Interviewer: The target is a peptidase inhibitor family I36 protein from Streptomyces.

Target sequence: MAGKVHVFTGKDYNGASADLEVGTYNLGDGTGSVGNDSITSVKVEPGYQVTLYKDRDCQGNSQTFLYNVPLLPNGLNDTVSSVKVEPLPEPPADSEEVIFIQPPAIMG

Starting nanobody, numbered sequentially along the chain: EVQLVESGGGLVQAGGSLRLFCAASGFTFSSYVMAWLRQAPGKRREWVALIADTGEPRYADSVKDRFTISRDNAKNTVSLQMNSLKPEDTAIYFCARLDNGAWDLWGQGTQVTVSS

Here is the predicted structure of the unmutated complex.
Amino acid sequence: MAGKVHVFTGKDYNGASADLEVGTYNLGDGTGSVGNDSITSVKVEPGYQVTLYKDRDCQGNSQTFLYNVPLLPNGLNDTVSSVKVEPLPEPPADSEEVIFIQPPAIMG
Amino acid sequence: EVQLVESGGGLVQAGGSLRLFCAASGFTFSSYVMAWLRQAPGKRREWVALIADTGEPRYADSVKDRFTISRDNAKNTVSLQMNSLKPEDTAIYFCARLDNGAWDLWGQGTQVTVSS
């Protein structure tokens, strides 16, 4: 299956679908039969994440998923106007960059 | 305090198995995506496996079918069962938390060494 994220108009990966590569998309603009406010489920390929936005141009309330979602949460289902597909962020190279979270047990 | 503590690393022969454990404290563990990362000598840190708050696992291609991630929300632990180990699996393994698409917490790591 082409694409890194697959969006569907029905629950459980049913209905019309679109396969999205890395990038940003306004639904209804080149996303085939998957239109604005229609996404109900998504599949996310390993190593990628999808952010679903309520407004066009990746604006408004949003939620990010790294896994398949057979039914979007009620506050997001059928409200999505734009989508951003990205690889997972690069993990930090050095664990010392998280030193700001100091364990109190060191002191006593 | 918010922390992740890894354990279970060690020396193992190629073809062998090892189970890593991660104890989480100081946060609502059941609400987060948890993961194992690894860093081999001279290499960038890479993700190995992740497990959603719902329990759905994901694996990097290099470990798929050999490693199994699992979580126990009652004990605030995540574990990694590593089977059919290869020398290229030699690395420091880190337990990590992913919050809204960003790595925001990880432990000190546990060393896994696979001898040929």
């Amino acid at each position: 299956m082409a694409g890194k994220v697959h969006v569907f108009t029905g629950k459980d990966y049913n209905g019309a679908s679109a396969d999205l590569e890395v990038g940003t998309y306004n639904l209804g603009d080149g996303t085939g039969s998957v239109g604005n406010d229609s996404i109900t489920s998504v599949k996310v390929e390993p190593g990628y994440q999808v952010t679903l936005y309520k407004d066009r141009d990746c604006q408004g309330n949003s939620q990010t998923f790294l896994y398949n979602v057979p039914l979007l949460p009620n506050g997001l289902n059928d409200t999505v106007s734009s989508v951003k597909v990205e690889p997972l962020p690069e993990p930090p190279a050095d664990s010392e960059e998280v030193i700001f979270i100091q364990p109190p047990a060191i002191m006593g | 305090e918010v922390q992740l503590v890894e354990s279970g690393g060690g020396l193992v022969q190629a073809g062998g198995s090892l189970r890593l454990f991660c104890a989480a404290s100081g946060f609502t563990f059941s609400s987060y995506v948890m993961a194992w990362l690894r860093q081999a000598p001279g290499k960038r840190r890479e993700w190995v496996a992740l497990i959603a708050d719902t329990g759905e696992p994901r694996y990097a291609d290099s470990v798929k079918d050999r490693f199994t991630i699992s979580r126990d929300n009652a004990k605030n632990t995540v574990s990694l069962q590593m089977n059919s180990l290869k020398p290229e699996d030699t690395a420091i393994y880190f337990c990590a938390r992913l919050d809204n698409g960003a790595w925001d917490l990880w432990g000190q790591g546990t060393q896994v060494t696979v001898s040929s």

Designer: All structures and effects here are computed rather than measured, with each outcome resting on how a predicted interface scores.

Interviewer: What does W103F do in the binder's CDR3?

Designer: W103 lies against the target's P89, P91 and P92 and hydrogen-bonds to the P89 backbone. The replacement is predicted to weaken binding, and no reliable pose emerges. Phenylalanine lacks the indole NH and offers the prolines a smaller face, either of which could matter.

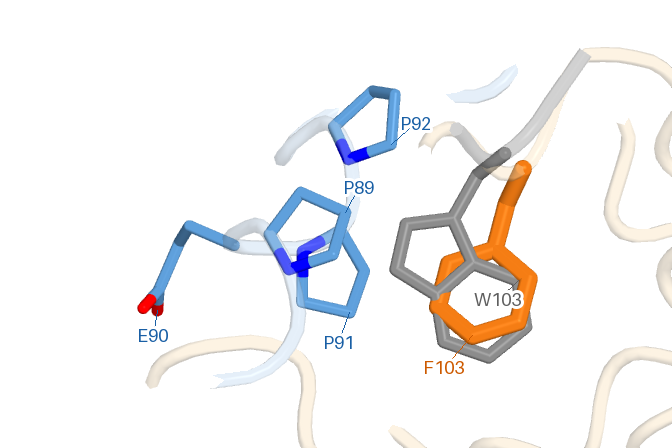
W103F, laid onto the earlier pose near target P89, P91 and P92, with the old side chain gray, the new one orange and target residues blue. Here and below, any dashes link polar atoms that lie close in one sampled model; the text follows the consensus of the predictions, so the two can differ.

Interviewer: And E56S, in CDR2?

Designer: E56 only grazes the target's Y67 and N68. This design ranks lower than the reference, still the starting nanobody. Its placement is uncertain, and such faint original contacts do not explain the loss.

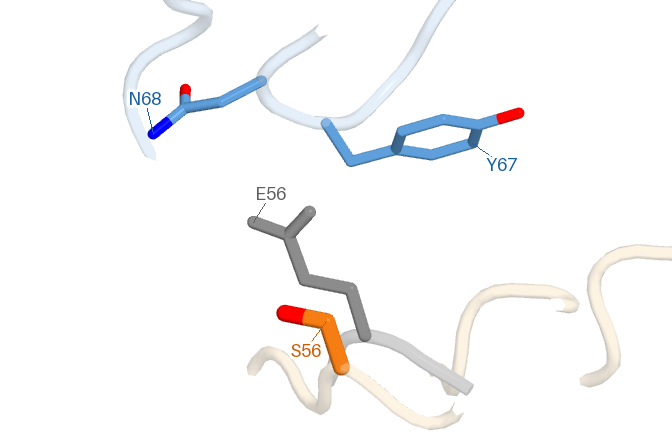
E56S beside target Y67 and N68.

Interviewer: How about V33K, in CDR1?

Designer: V33 has no consistent contact with the target. Lysine comes out behind in the prediction, without a dependable pose. A long, charged side chain may be awkward near the target's L66 and Y67, though that is conjecture.

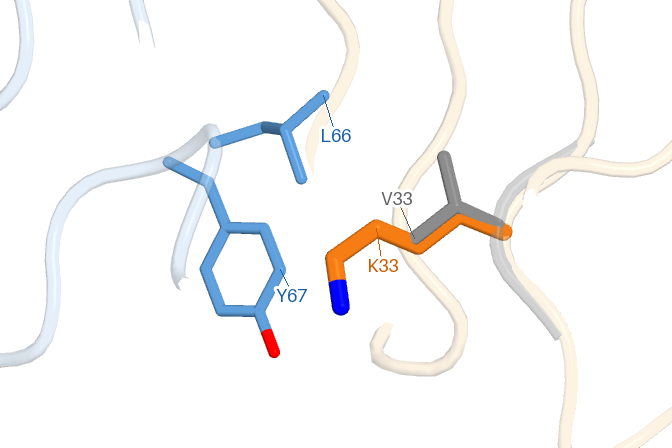
V33K, laid onto the earlier pose near target L66 and Y67.

Interviewer: What happens with L98Y, in CDR3?

Designer: L98 rests against the target's L66. Tyrosine is superior by the score, so this design becomes the reference. Y98 keeps L66, reaches P89 and hydrogen-bonds to the target's Q49. The pose shifts, with binder W106 picking up target P91 as W103 lets go of it. A ring with a polar tip seems to suit this patch, where nonpolar side chains adjoin an amide.

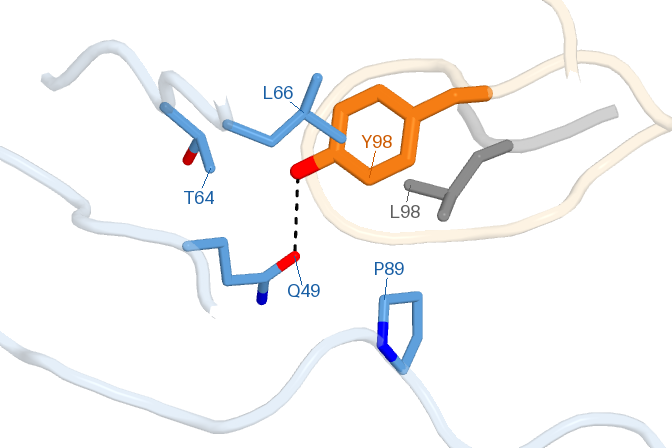
L98Y with target Q49, L66 and P89.

Interviewer: What about R58K, Y98F and W103H together?

Designer: R58, in CDR2, lies against target P46 and Y67 and hydrogen-bonds to N68 and the V44 backbone. Y98 has the contacts just described, and W103 now covers L88 and P89, keeping its backbone bond. The combination is predicted to weaken binding greatly and gives no trustworthy pose. Phenylalanine cannot make the bond to Q49, but the blame cannot be assigned to one replacement.

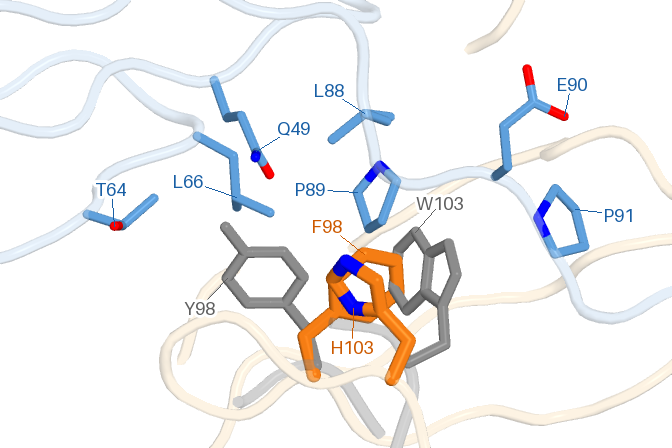
W103H and Y98F, laid onto the earlier pose near target Q49, L66, L88 and P89.

Interviewer: And R58M alone?

Designer: It alters the arginine spanning target V44, P46, Y67 and N68. The design is inferior by the score, and its pose is unresolved. A long, greasy side chain may be a poor match for this partly polar spot.

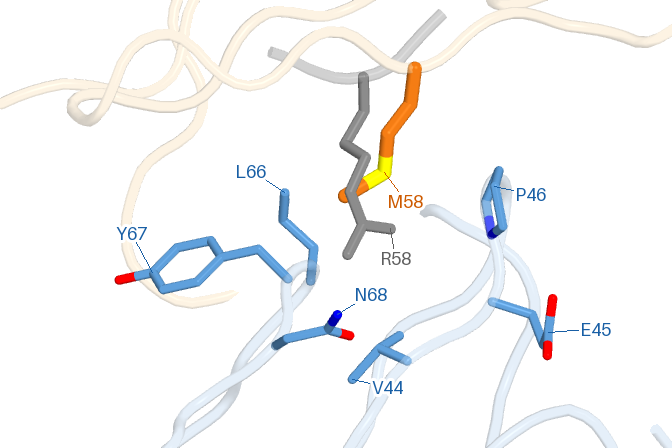
R58M with target V44, P46, Y67 and N68.

Interviewer: How does Y98R fare?

Designer: Y98 bonds to the target's Q49 while covering L66 and P89. Arginine ranks far lower, with no convincing placement. It can donate hydrogen bonds, but a flexible, charged chain is probably a poor substitute for a ring against leucine and proline.

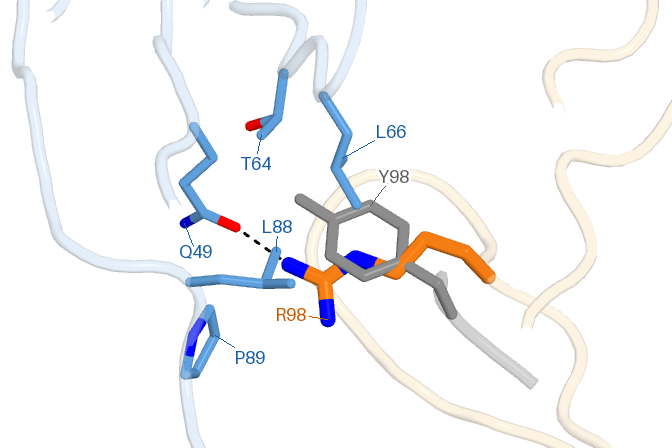
Y98R with target Q49, L66 and P89.

Interviewer: What does A52L do, in CDR2?

Designer: A52 sits against the target's Y67. Leucine is predicted to diminish binding sharply, and the complex has no settled pose. Since alanine already reaches the ring, there may be no room for a larger, branched side chain.

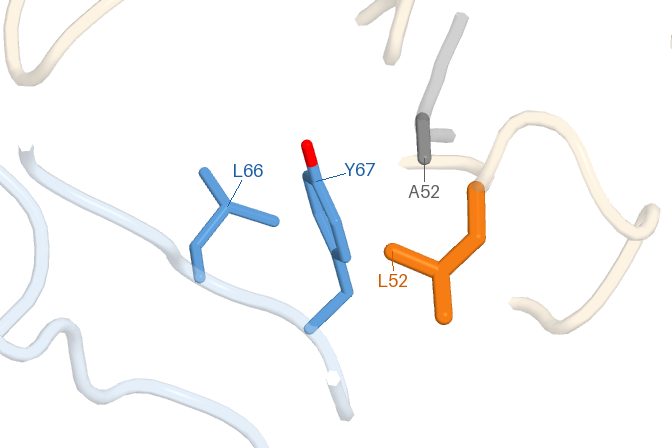
A52L beside target L66 and Y67.

Interviewer: And G101L, in CDR3?

Designer: G101 just brushes the target's Q49, T64 and P89. This design comes out far ahead in the prediction and becomes the reference, carrying Y98 with it. The pose adjusts, and L101 settles against T64. Leucine plausibly fills space that glycine leaves empty on the target's strand, and it may also make the loop less floppy.

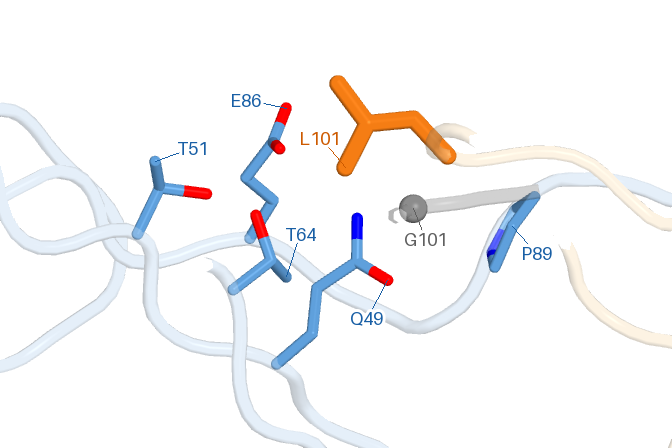
G101L with target Q49, T51, T64 and P89.

Interviewer: What comes of D53A, Y98W and L101M?

Designer: D53, in CDR2, hydrogen-bonds to target Y67, Y98 engages Q49, L66 and P89, and L101 leans on T64. The trio is markedly inferior by the score and yields no reliable pose. Removing the carboxylate, enlarging the ring or loosening the fit at T64 could each contribute.

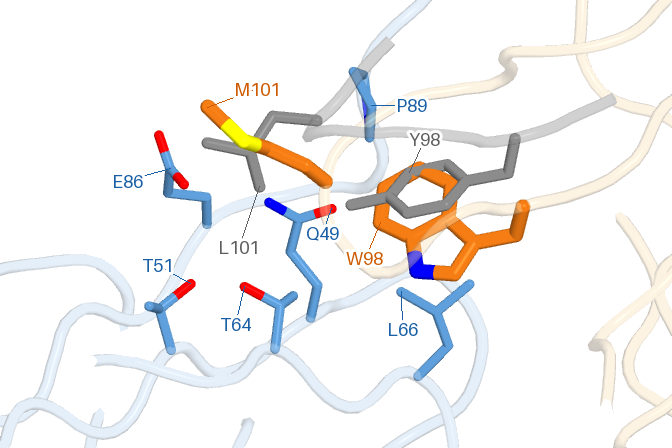
Y98W and L101M with target Q49, T64, L66 and P89.

Interviewer: How about R58L?

Designer: In this reference, R58 still bonds to target V44 and N68 and touches P46 and Y67. Leucine is predicted to weaken binding substantially. L58 retains only P46, the pose moves, and binder L50 loses target L88. As with methionine, nonpolar bulk seems unwelcome here, perhaps because it takes up room without supplying hydrogen bonds.

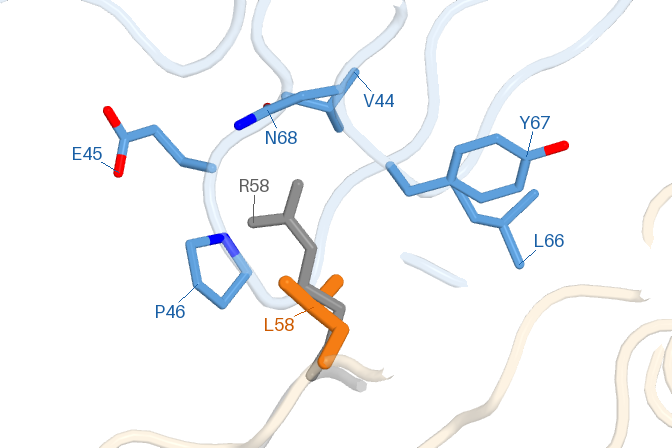
R58L with target V44, P46, Y67 and N68.

Interviewer: And R58S?

Designer: It removes the same arginine contacts with target V44, P46, Y67 and N68. The design ranks about level, and the reference stays. S58 scarcely reaches P46, but the pose shifts and binder L50 gains target L66. So arginine's hydrogen bonds are dispensable in the prediction, possibly because a small polar residue allows compensating packing nearby.

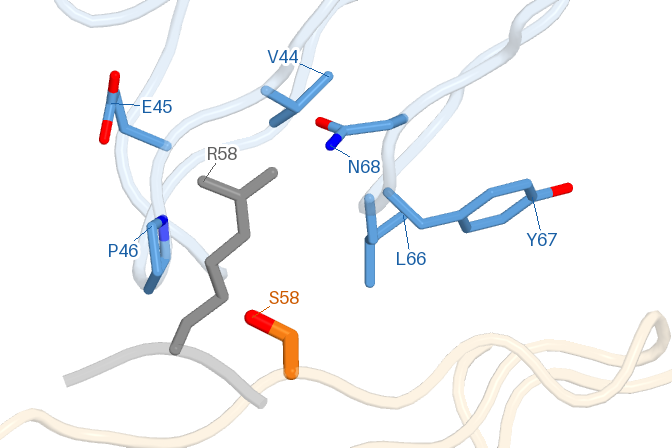
R58S with target V44, P46, Y67 and N68.

Interviewer: What about V33Y, R58Y and L105F?

Designer: V33 now skims target L66 and Y67, R58 has its usual bonds and packing around P46 and N68, and L105, in CDR3, has no lasting target contact. Together they come out far behind in the prediction, with no credible pose. Three added rings might crowd the interface or the binder's own loops, and their effects cannot be separated.

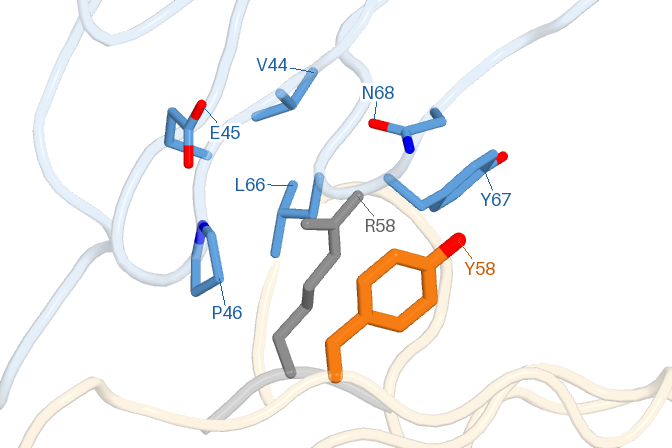
R58Y with target V44, P46, Y67 and N68.

Interviewer: What does W103P do?

Designer: W103 covers the target's L88 and P89 and bonds to the P89 backbone. Proline ranks much lower, leaving the placement undetermined. It has neither the broad ring nor the hydrogen-bond donor, and it may also distort CDR3.

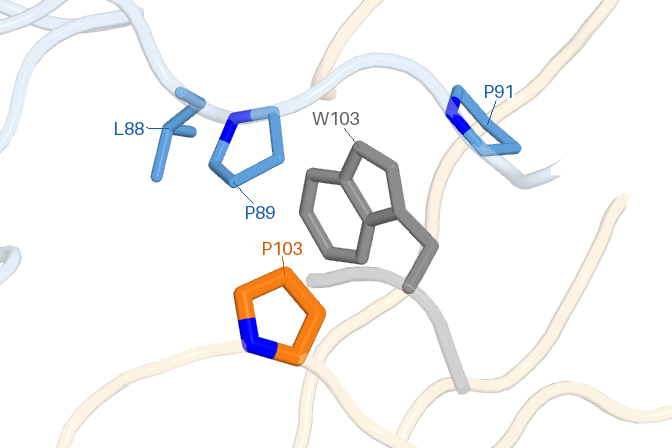
W103P with target L88, P89 and P91.

Interviewer: And Y98L, L101S and A102Y, all in CDR3?

Designer: Y98 contacts target Q49, L66 and P89, L101 contacts T64, and A102 is only just in reach of P89. The set is predicted to diminish binding greatly, and no firm pose results. It removes both side chains that brought earlier gains, a likely cause, though the tyrosine at 102 is not tested alone.

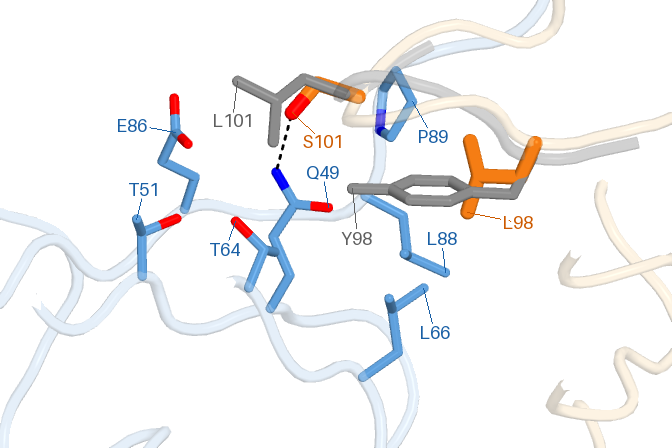
Y98L and L101S with target Q49, T64, L66 and P89.

Interviewer: How does Y98G fare?

Designer: It strips away the side chain that meets target Q49, L66 and P89. By the score it is far inferior, with no dependable pose. Glycine offers neither packing nor a hydroxyl, and probably loosens the loop too.

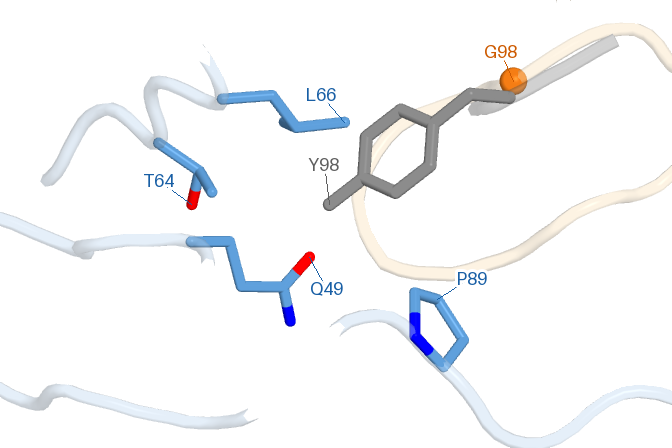
Y98G, laid onto the earlier pose near target Q49, L66 and P89.

Interviewer: What about L50F, Y59F and W103Y?

Designer: In CDR2, L50 rests on target L88 and Y59 grazes P46, while W103 holds L88 and P89. This design falls far behind in the prediction and cannot be placed reliably. That agrees with the other losses on replacing W103, but phenylalanine at 50 could also crowd L88.

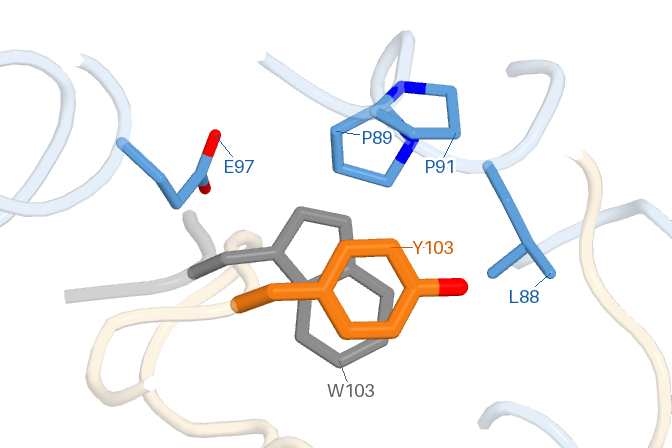
W103Y with target L88, P89 and P91.

Interviewer: And Y98I, L101G and A102E?

Designer: Y98 meets target Q49, L66 and P89, L101 meets T64, and A102 brushes P89. The design ranks lower. I98 keeps only L66, while G101 and E102 make glancing contacts. In the shifted pose, binder W47 loses target P46, and binder L50 and W103 both lose L88, although W103 gains P92. Thinner CDR3 packing may be unsettling the wider interface, but no single replacement is isolated.

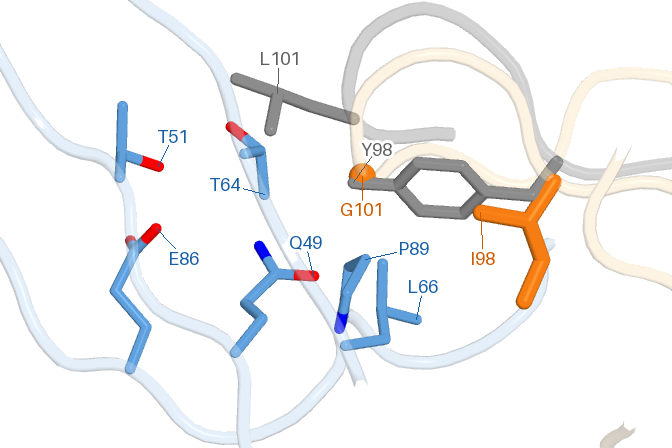
L101G and Y98I with target Q49, T64, L66 and P89.

Interviewer: What happens with A52S, R58S and Y59R?

Designer: A52 touches target Y67, R58 bonds to V44 and N68 while lying against P46 and Y67, and Y59 grazes P46. The combination is predicted to strengthen binding and becomes the reference. S52 keeps Y67, S58 lightly touches P46 and L66, and R59 still only grazes P46. The pose shifts, and binder L50 gains target L66. R58S alone gives that same contact without ranking higher, so the other replacements probably contribute, but the contacts do not show how.

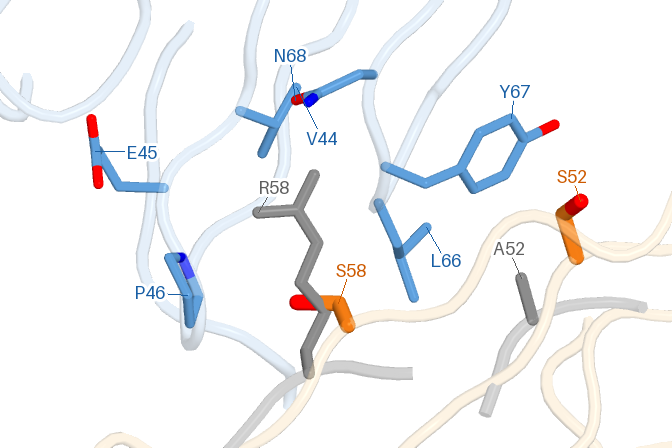
R58S and A52S with target P46, L66, Y67 and N68.

Interviewer: Which design is best overall?

Designer: That one, carrying A52S, R58S, Y59R, L98Y and G101L. It ranks far higher than the start, and its interface is predicted with confidence.

Final sequence: EVQLVESGGGLVQAGGSLRLFCAASGFTFSSYVMAWLRQAPGKRREWVALISDTGEPSRADSVKDRFTISRDNAKNTVSLQMNSLKPEDTAIYFCARYDNLAWDLWGQGTQVTVSS

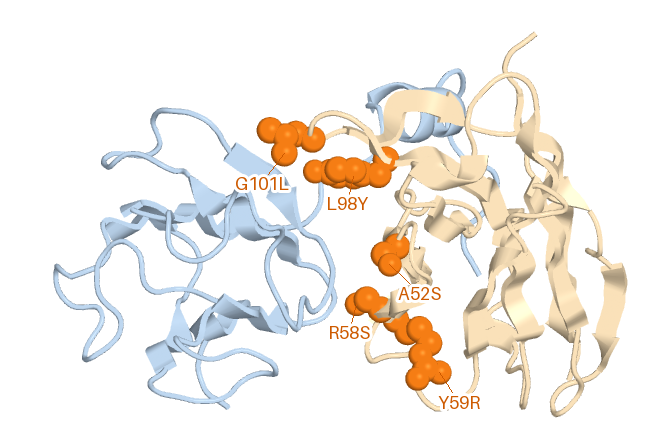
The whole final complex, with the target pale blue, the binder pale orange and side chains that differ from the start as orange spheres.

Interviewer: What does this target want from a binder?

Designer: The predictions favor broad side chains against its nonpolar loops, backed by a few hydrogen bonds. In CDR3, that means tyrosine at 98 for target Q49, L66 and P89, leucine at 101 for T64, and tryptophan at 103 for L88, P89 and the P89 backbone.

In CDR2, they favor a small residue at 52 and the retained E56, both against target Y67, with L50 bridging L66 and L88. Position 58 accepts arginine or serine, and serine does best alongside S52 and R59.

The framework also contributes, though it is never varied. Binder W47 covers target P46, G47 and L88, while binder L37, R45 and W106 gather around P91, and binder Q39 bonds to the backbone of target S95.

The predictions disfavor bulk at 52, greasy side chains at 58, lysine at 33, serine at 56, and giving up Y98 or W103.